Nanobody design against the plasmid stabilization protein ParE

This site on ParE from Pseudomonadota posed a problem of mixed chemistry. Aromatic rings lay among polar and acidic side chains across helices, strands and loops, so a binder had to cover hydrophobic surface without stranding groups that needed water or a hydrogen-bond partner.

The target sequence was: MVKPWRLTPLAEGNLADIAVWTVDGFGQAQAIHYRDALIARINALAAGVLPHPRPCSVLMQPRSSISRLTYFREGGHYIIMRETDELLEIIGFLHESSNLPDLLEALS

The starting nanobody (VHH) was: EVQLVESGGGLVQPGRSLTLSCAASGFTISSNPMGWYRQAPGKQRELVAAIQGDIPYYADSVKGRFTISRDNAKNSIYLQMNSLRPEDTALYYCAAGLYRTRKLYWGQGTQVTVSS

A model of the two together, with the target as the first chain:
Amino acid sequence: MVKPWRLTPLAEGNLADIAVWTVDGFGQAQAIHYRDALIARINALAAGVLPHPRPCSVLMQPRSSISRLTYFREGGHYIIMRETDELLEIIGFLHESSNLPDLLEALS
Amino acid sequence: EVQLVESGGGLVQPGRSLTLSCAASGFTISSNPMGWYRQAPGKQRELVAAIQGDIPYYADSVKGRFTISRDNAKNSIYLQMNSLRPEDTALYYCAAGLYRTRKLYWGQGTQVTVSS
Repeated sequence: MVKPWRLTPLAEGNLADIAVWTVDGFGQAQAIHYRDALIARINALAAGVLPHPRPCSVLMQPRSSISRLTYFREGGHYIIMRETDELLEIIGFLHESSNLPDLLEALS
Repeated sequence: EVQLVESGGGLVQPGRSLTLSCAASGFTISSNPMGWYRQAPGKQRELVAAIQGDIPYYADSVKGRFTISRDNAKNSIYLQMNSLRPEDTALYYCAAGLYRTRKLYWGQGTQVTVSS
């Protein structure tokens, strides 16, 4: 039904940081709600549900990039992933206000 | 300088509607979590609604009646309050959690009074 997926250690850390900060600002219920939305999006992507992720090269302009990573924006974060026929790997969750070209280049 | 300015409060009859606005300056509201809190006299401030990106959250007491929204072009959030009840009477505050500073910022509040 759904392609297996996993978080890298970096993605696990990103998700933990998001949770801590959201609890600090808006409480546990909002933090859980937001985390659940991110996980639901990953499940939908693993199931091939539209809309599909886009190439990270779109985010790296004007820089030239041959990145094989894809992204999907959910809430205030970009979910960065690498997909094969067998696995959807979640590479990170990057805040959309961050310096995305630099961060994506380092991940590529 | 970060500022949040609420508007749209007033005196309304039960069952009526009201829209609150919060204009932000000193930062871009996109992707920062923002929300509406309220405080009635003698009570603790409570979260009413929040939005993070395009993901809304609502307290149980307002679900189905209130809608939070964001307009990035106007750097503003809104709270549409329908089917207002006397227990919704409170000072309503806009709040923002800024990613870069890791701090919560507050407006001065706008009063909503629901009464016959």

Residues were numbered sequentially along each chain, without an antibody numbering scheme. All structures and effects on binding were computed, and none was measured. Each variant was compared with its parent, the best design at that point.

The first variant carried Q52D in CDR2, where the glutamine had hydrogen-bonded to target Q30 and rested against Y34. The binder bearing it was predicted to engage ParE far less tightly than the parent, and it was set aside. It could not be placed reliably, but this parent may have depended on the glutamine's reach to Q30.

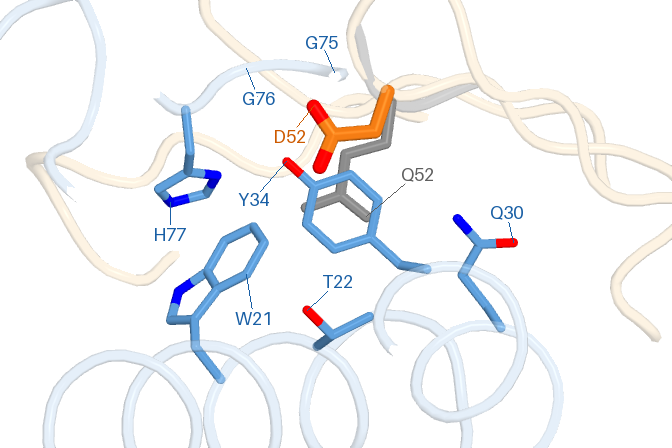
Q52D is shown with target W21, T22, Q30, Y34, G75, G76 and H77, the old side chain in gray, the new in orange and the target residues in blue. The close-ups each come from a single predicted structure, whose polar contacts are dashed; the description keeps to bonds found in a majority of the models.

I55Q replaced a CDR2 isoleucine that lay against target Y34, A37 and G75. Its predicted affinity trailed the parent's by a wide margin. No dependable structure emerged, though a polar amide was probably a poor substitute for branched hydrocarbon on this nonpolar patch.

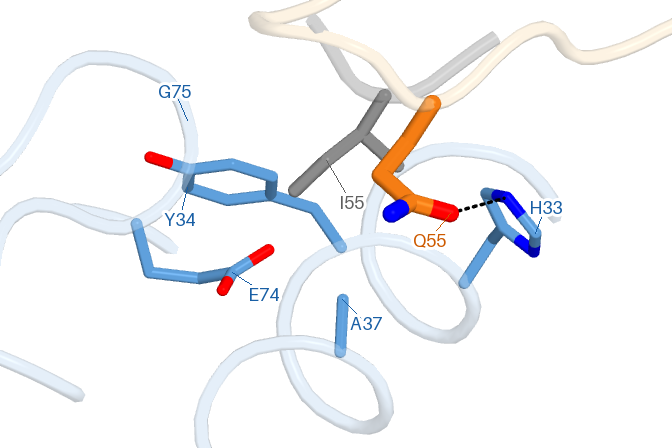
I55Q is shown with target H33, Y34, A37, E74 and G75.

Q52K put lysine in place of the glutamine contacting target Q30 and Y34. The computed effect on binding was strongly unfavorable. The binding geometry was uncertain, but a longer, positively charged side chain may have been unable to reproduce the amide's contacts.

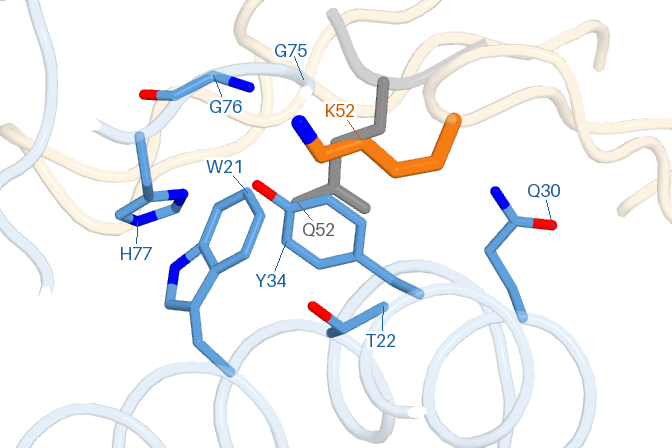
Q52K is shown with target W21, T22, Q30, Y34, G75, G76 and H77.

G35M added a side chain to a CDR1 glycine that only grazed target F26. This binder was predicted to engage less tightly than the parent. Its placement was unreliable, and there may have been too little room for methionine.

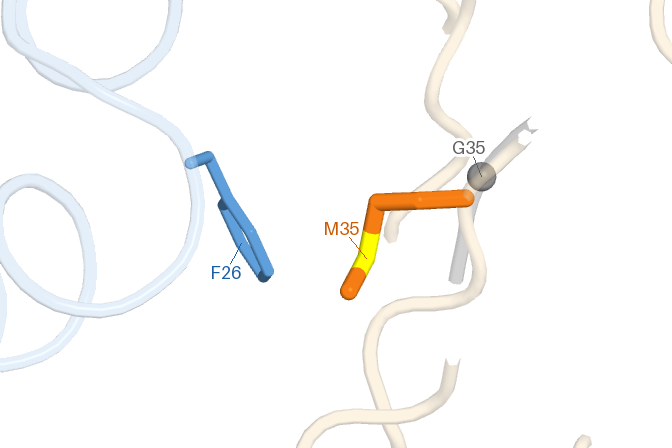
G35M is shown with target F26.

G35F put an aromatic ring at that same glycine beside target F26. Its modelled affinity fell far short of the parent's. Again no trustworthy complex emerged, but a rigid ring faring worse than flexible methionine was consistent with crowding.

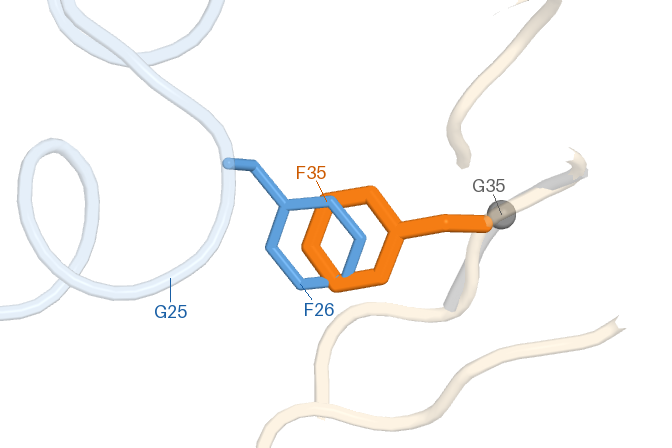
G35F is shown with target F26, the variant superimposed on the parent's pose.

S30T added a methyl group to a CDR1 serine in marginal contact with target E96. The computed effect was about neutral, and the parent was retained. The threonine only brushed target R73 and E96, while binder D54 lost its salt bridge to R73, suggesting that neither this edge position nor the bridge mattered greatly.

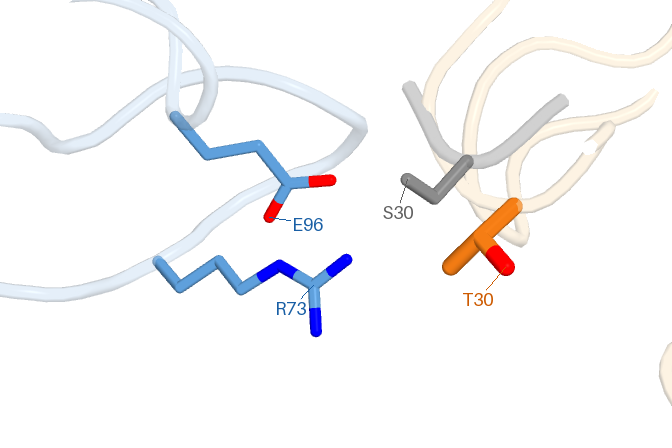
S30T is shown with target R73 and E96.

L104H changed a CDR3 leucine that leaned on target F26. The binder bearing it was predicted to engage more tightly than the parent, and became the new parent. The histidine kept the F26 contact and also reached target W21, D24 and G25. Elsewhere, binder A50 gained contact with target Q30, and the salt bridge from binder D54 to R73 was lost. A flat, polar ring probably suited this junction of aromatic and acidic groups better than leucine had.

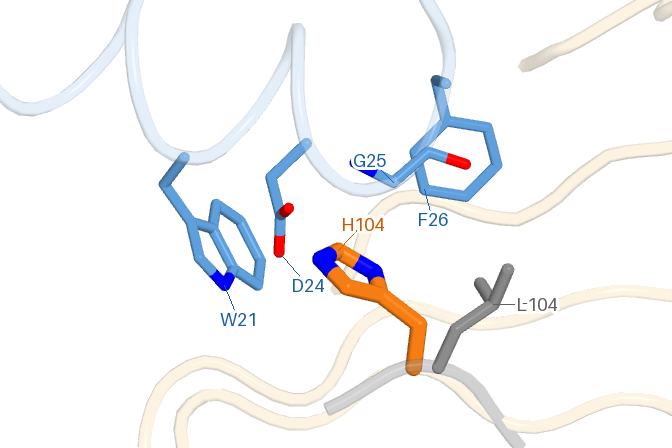
L104H is shown with target W21, D24, G25 and F26.

Q52D was then made in the H104 parent, where the glutamine touched target Y34 but had no hydrogen bond to Q30. Its predicted affinity exceeded the parent's, and the change was carried forward. The aspartate stayed against Y34, binder H104 gained a hydrogen bond to the backbone of target W21, and binder A50 and Y57 loosened from Q30. With no glutamine hydrogen bond left to sacrifice, the shorter side chain may have let the interface settle better, which would explain why the same change gave opposite results in different parents.

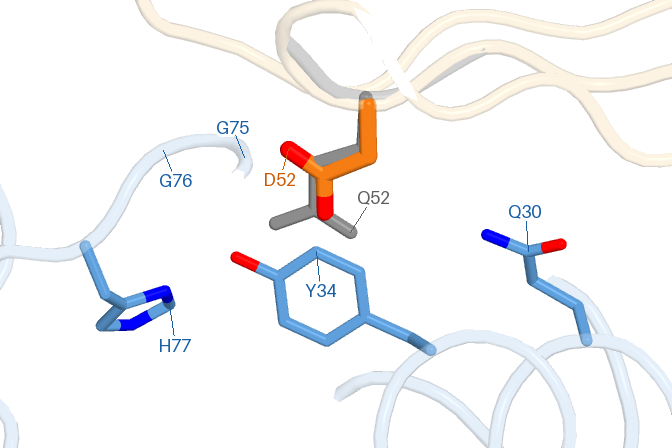
Q52D is shown with target Q30, Y34, G75, G76 and H77.

A50Y enlarged a CDR2 alanine that now only skimmed target F26 and Q30. The prediction for binding was strongly unfavorable. No reliable arrangement was found, perhaps because the gap beside the alanine was too narrow for tyrosine.

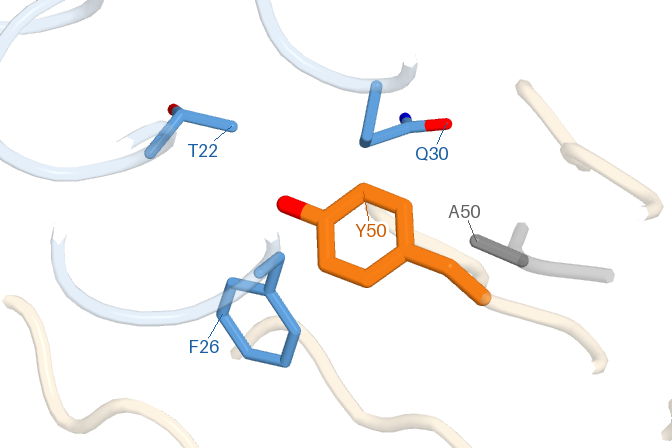
A50Y is shown with target T22, F26 and Q30.

R102L replaced the CDR3 arginine lying against target W21. This binder was expected to engage far less tightly than the parent. Its contacts could not be established, but arginine can lay its flat, charged end against a tryptophan ring, an interaction that leucine would have forfeited.

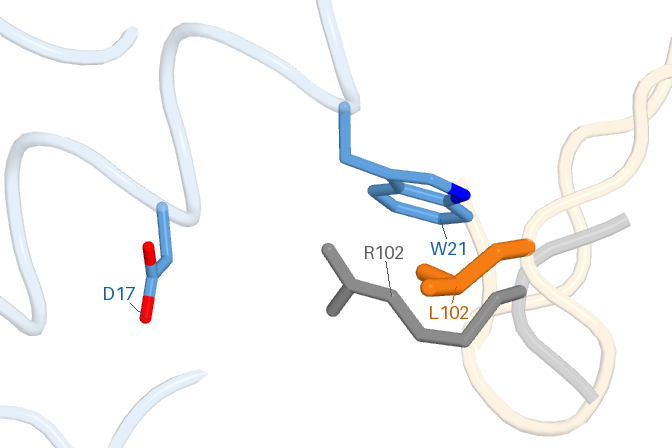
R102L is shown with target D17 and W21, the variant superimposed on the parent's pose.

M34R changed a CDR1 methionine that had little contact with target F26. Its computed affinity lagged far behind the parent's. The complex was poorly defined, and so slight a contact did not explain the loss. This position usually faces a nanobody's core, where a charge could have disturbed the fold.

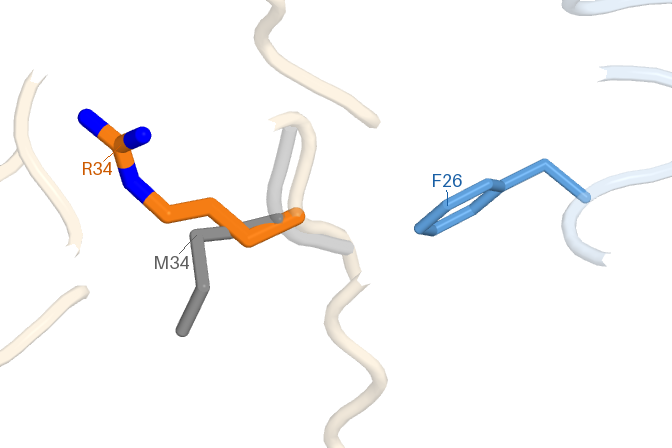
M34R is shown with target F26.

D52L exchanged the CDR2 aspartate against target Y34 for a hydrophobic residue of similar shape. The modelled effect was strongly unfavorable. The leucine still touched Y34 and made a backbone hydrogen bond to target Q30, but binder I55 lost target E74 and G75, and binder Y57 lost H33. The cost seemed to lie in displacing the rest of CDR2.

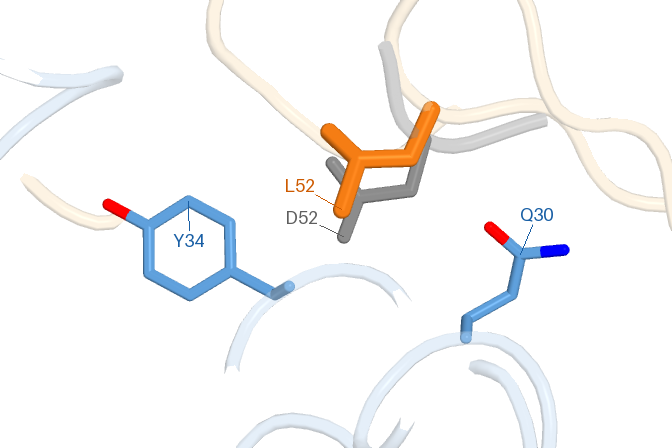
D52L is shown with target Q30 and Y34, the parent superimposed on the variant's pose.

P33M replaced a CDR1 proline that sat against target W21 and F26. The binder bearing it was predicted to engage more tightly than the parent, and took its place. The methionine kept those contacts and extended to target T22 and Q30, while binder L47 and A50 met Q30 and binder A95 met F26. A longer, flexible, nonpolar side chain probably filled space that proline had left open.

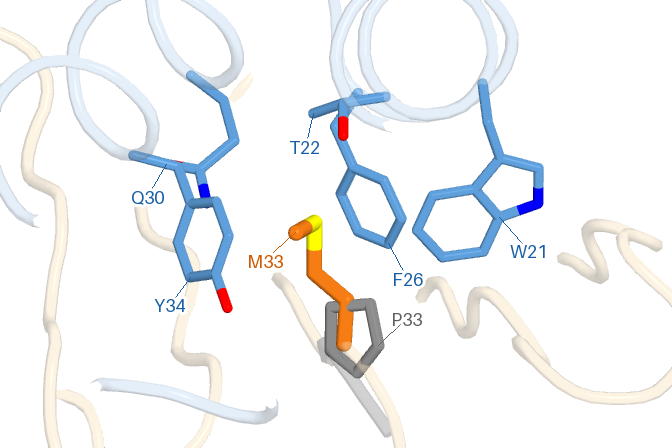
P33M is shown with target W21, T22, F26, Q30 and Y34.

P56T changed a CDR2 proline whose backbone hydrogen-bonded to target H33. Its predicted affinity surpassed the parent's, and it was kept. The backbone bond persisted, and the gains appeared elsewhere, with binder M33 reaching target Y34 and binder R100 reaching S97. The threonine's own contacts did not explain the result, although releasing the proline's constraint may have let the binder seat differently.

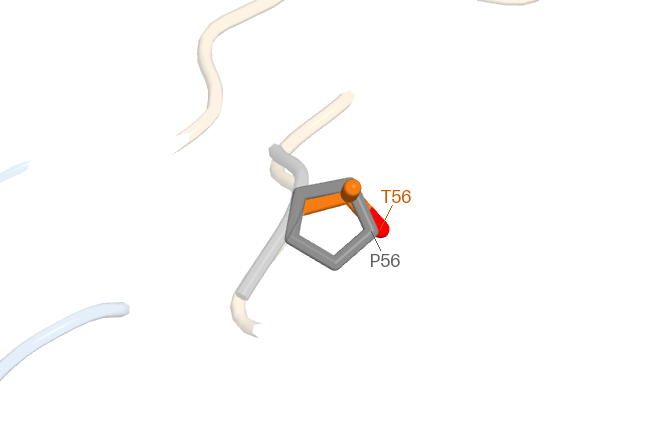
P56T is shown alone, with no target residue near enough to be drawn.

L98K introduced a charge at a CDR3 leucine in glancing contact with target W21. The computed call was strongly unfavorable. The variant could not be positioned with confidence. The leucine may have supported the shape of CDR3, or lysine may have been costly to bury there.

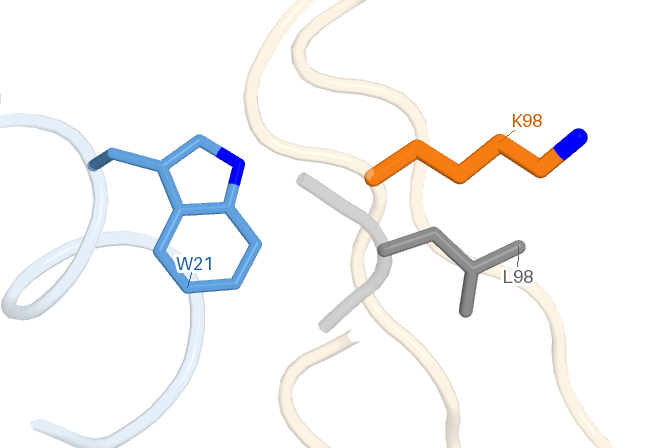
L98K is shown with target W21.

Y99L removed a CDR3 aromatic ring that contacted target W21, H77 and H95. This binder was predicted to engage far less tightly than the parent. Its geometry remained uncertain, but leucine probably lacked the reach and flat face needed to span those rings.

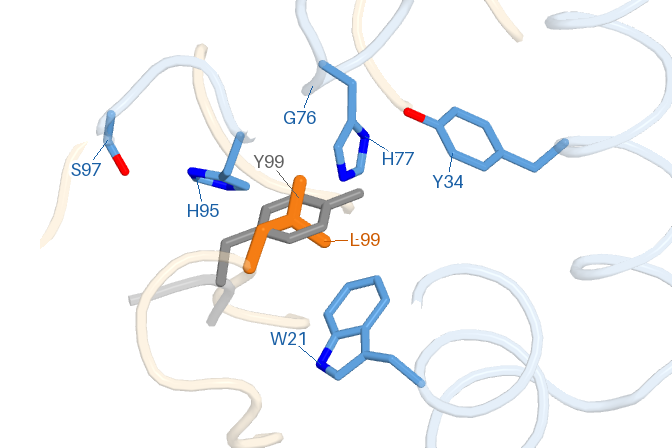
Y99L is shown with target W21, Y34, G76, H77, H95 and S97.

The best design overall combined L104H, Q52D, P33M and P56T. Its interface was modelled with confidence, and its predicted binding was far better than that of the starting nanobody.

Its sequence was: EVQLVESGGGLVQPGRSLTLSCAASGFTISSNMMGWYRQAPGKQRELVAAIDGDITYYADSVKGRFTISRDNAKNSIYLQMNSLRPEDTALYYCAAGLYRTRKHYWGQGTQVTVSS

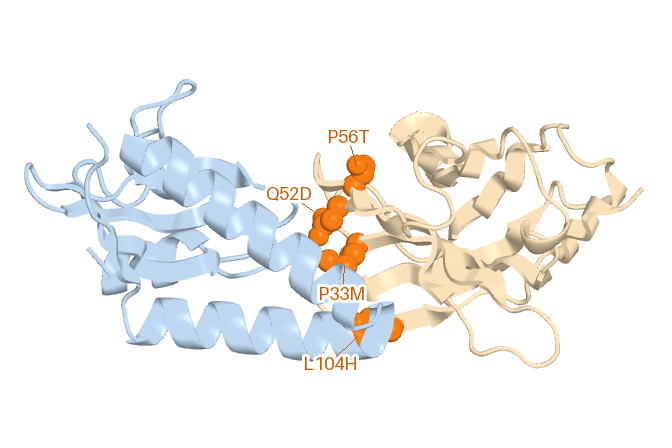
The whole final complex is shown with the target in pale blue, the binder in pale orange and the side chains that differ from the start as orange spheres.

The predictions favored a binder that surrounded target W21 and F26 while satisfying the polar groups beside them. That meant a flexible hydrophobic residue at binder position 33, arginine at 102, and a polar ring at 104, where histidine ultimately hydrogen-bonded to W21 and D24. Tyrosine at 99 extended the coverage to target H77 and H95. Around target Y34, the predictions favored a branched hydrophobic residue at 55, with threonine at 56 preserving the backbone bond to H33. Aspartate at 52, which finally hydrogen-bonded to the backbone of target G76, was favored only once H104 was present. The changes to avoid, on these predictions, were bulk at 35 and 50, positive charge at 34, 52 and 98, a polar amide at 55, and leucine at 52, 99 or 102.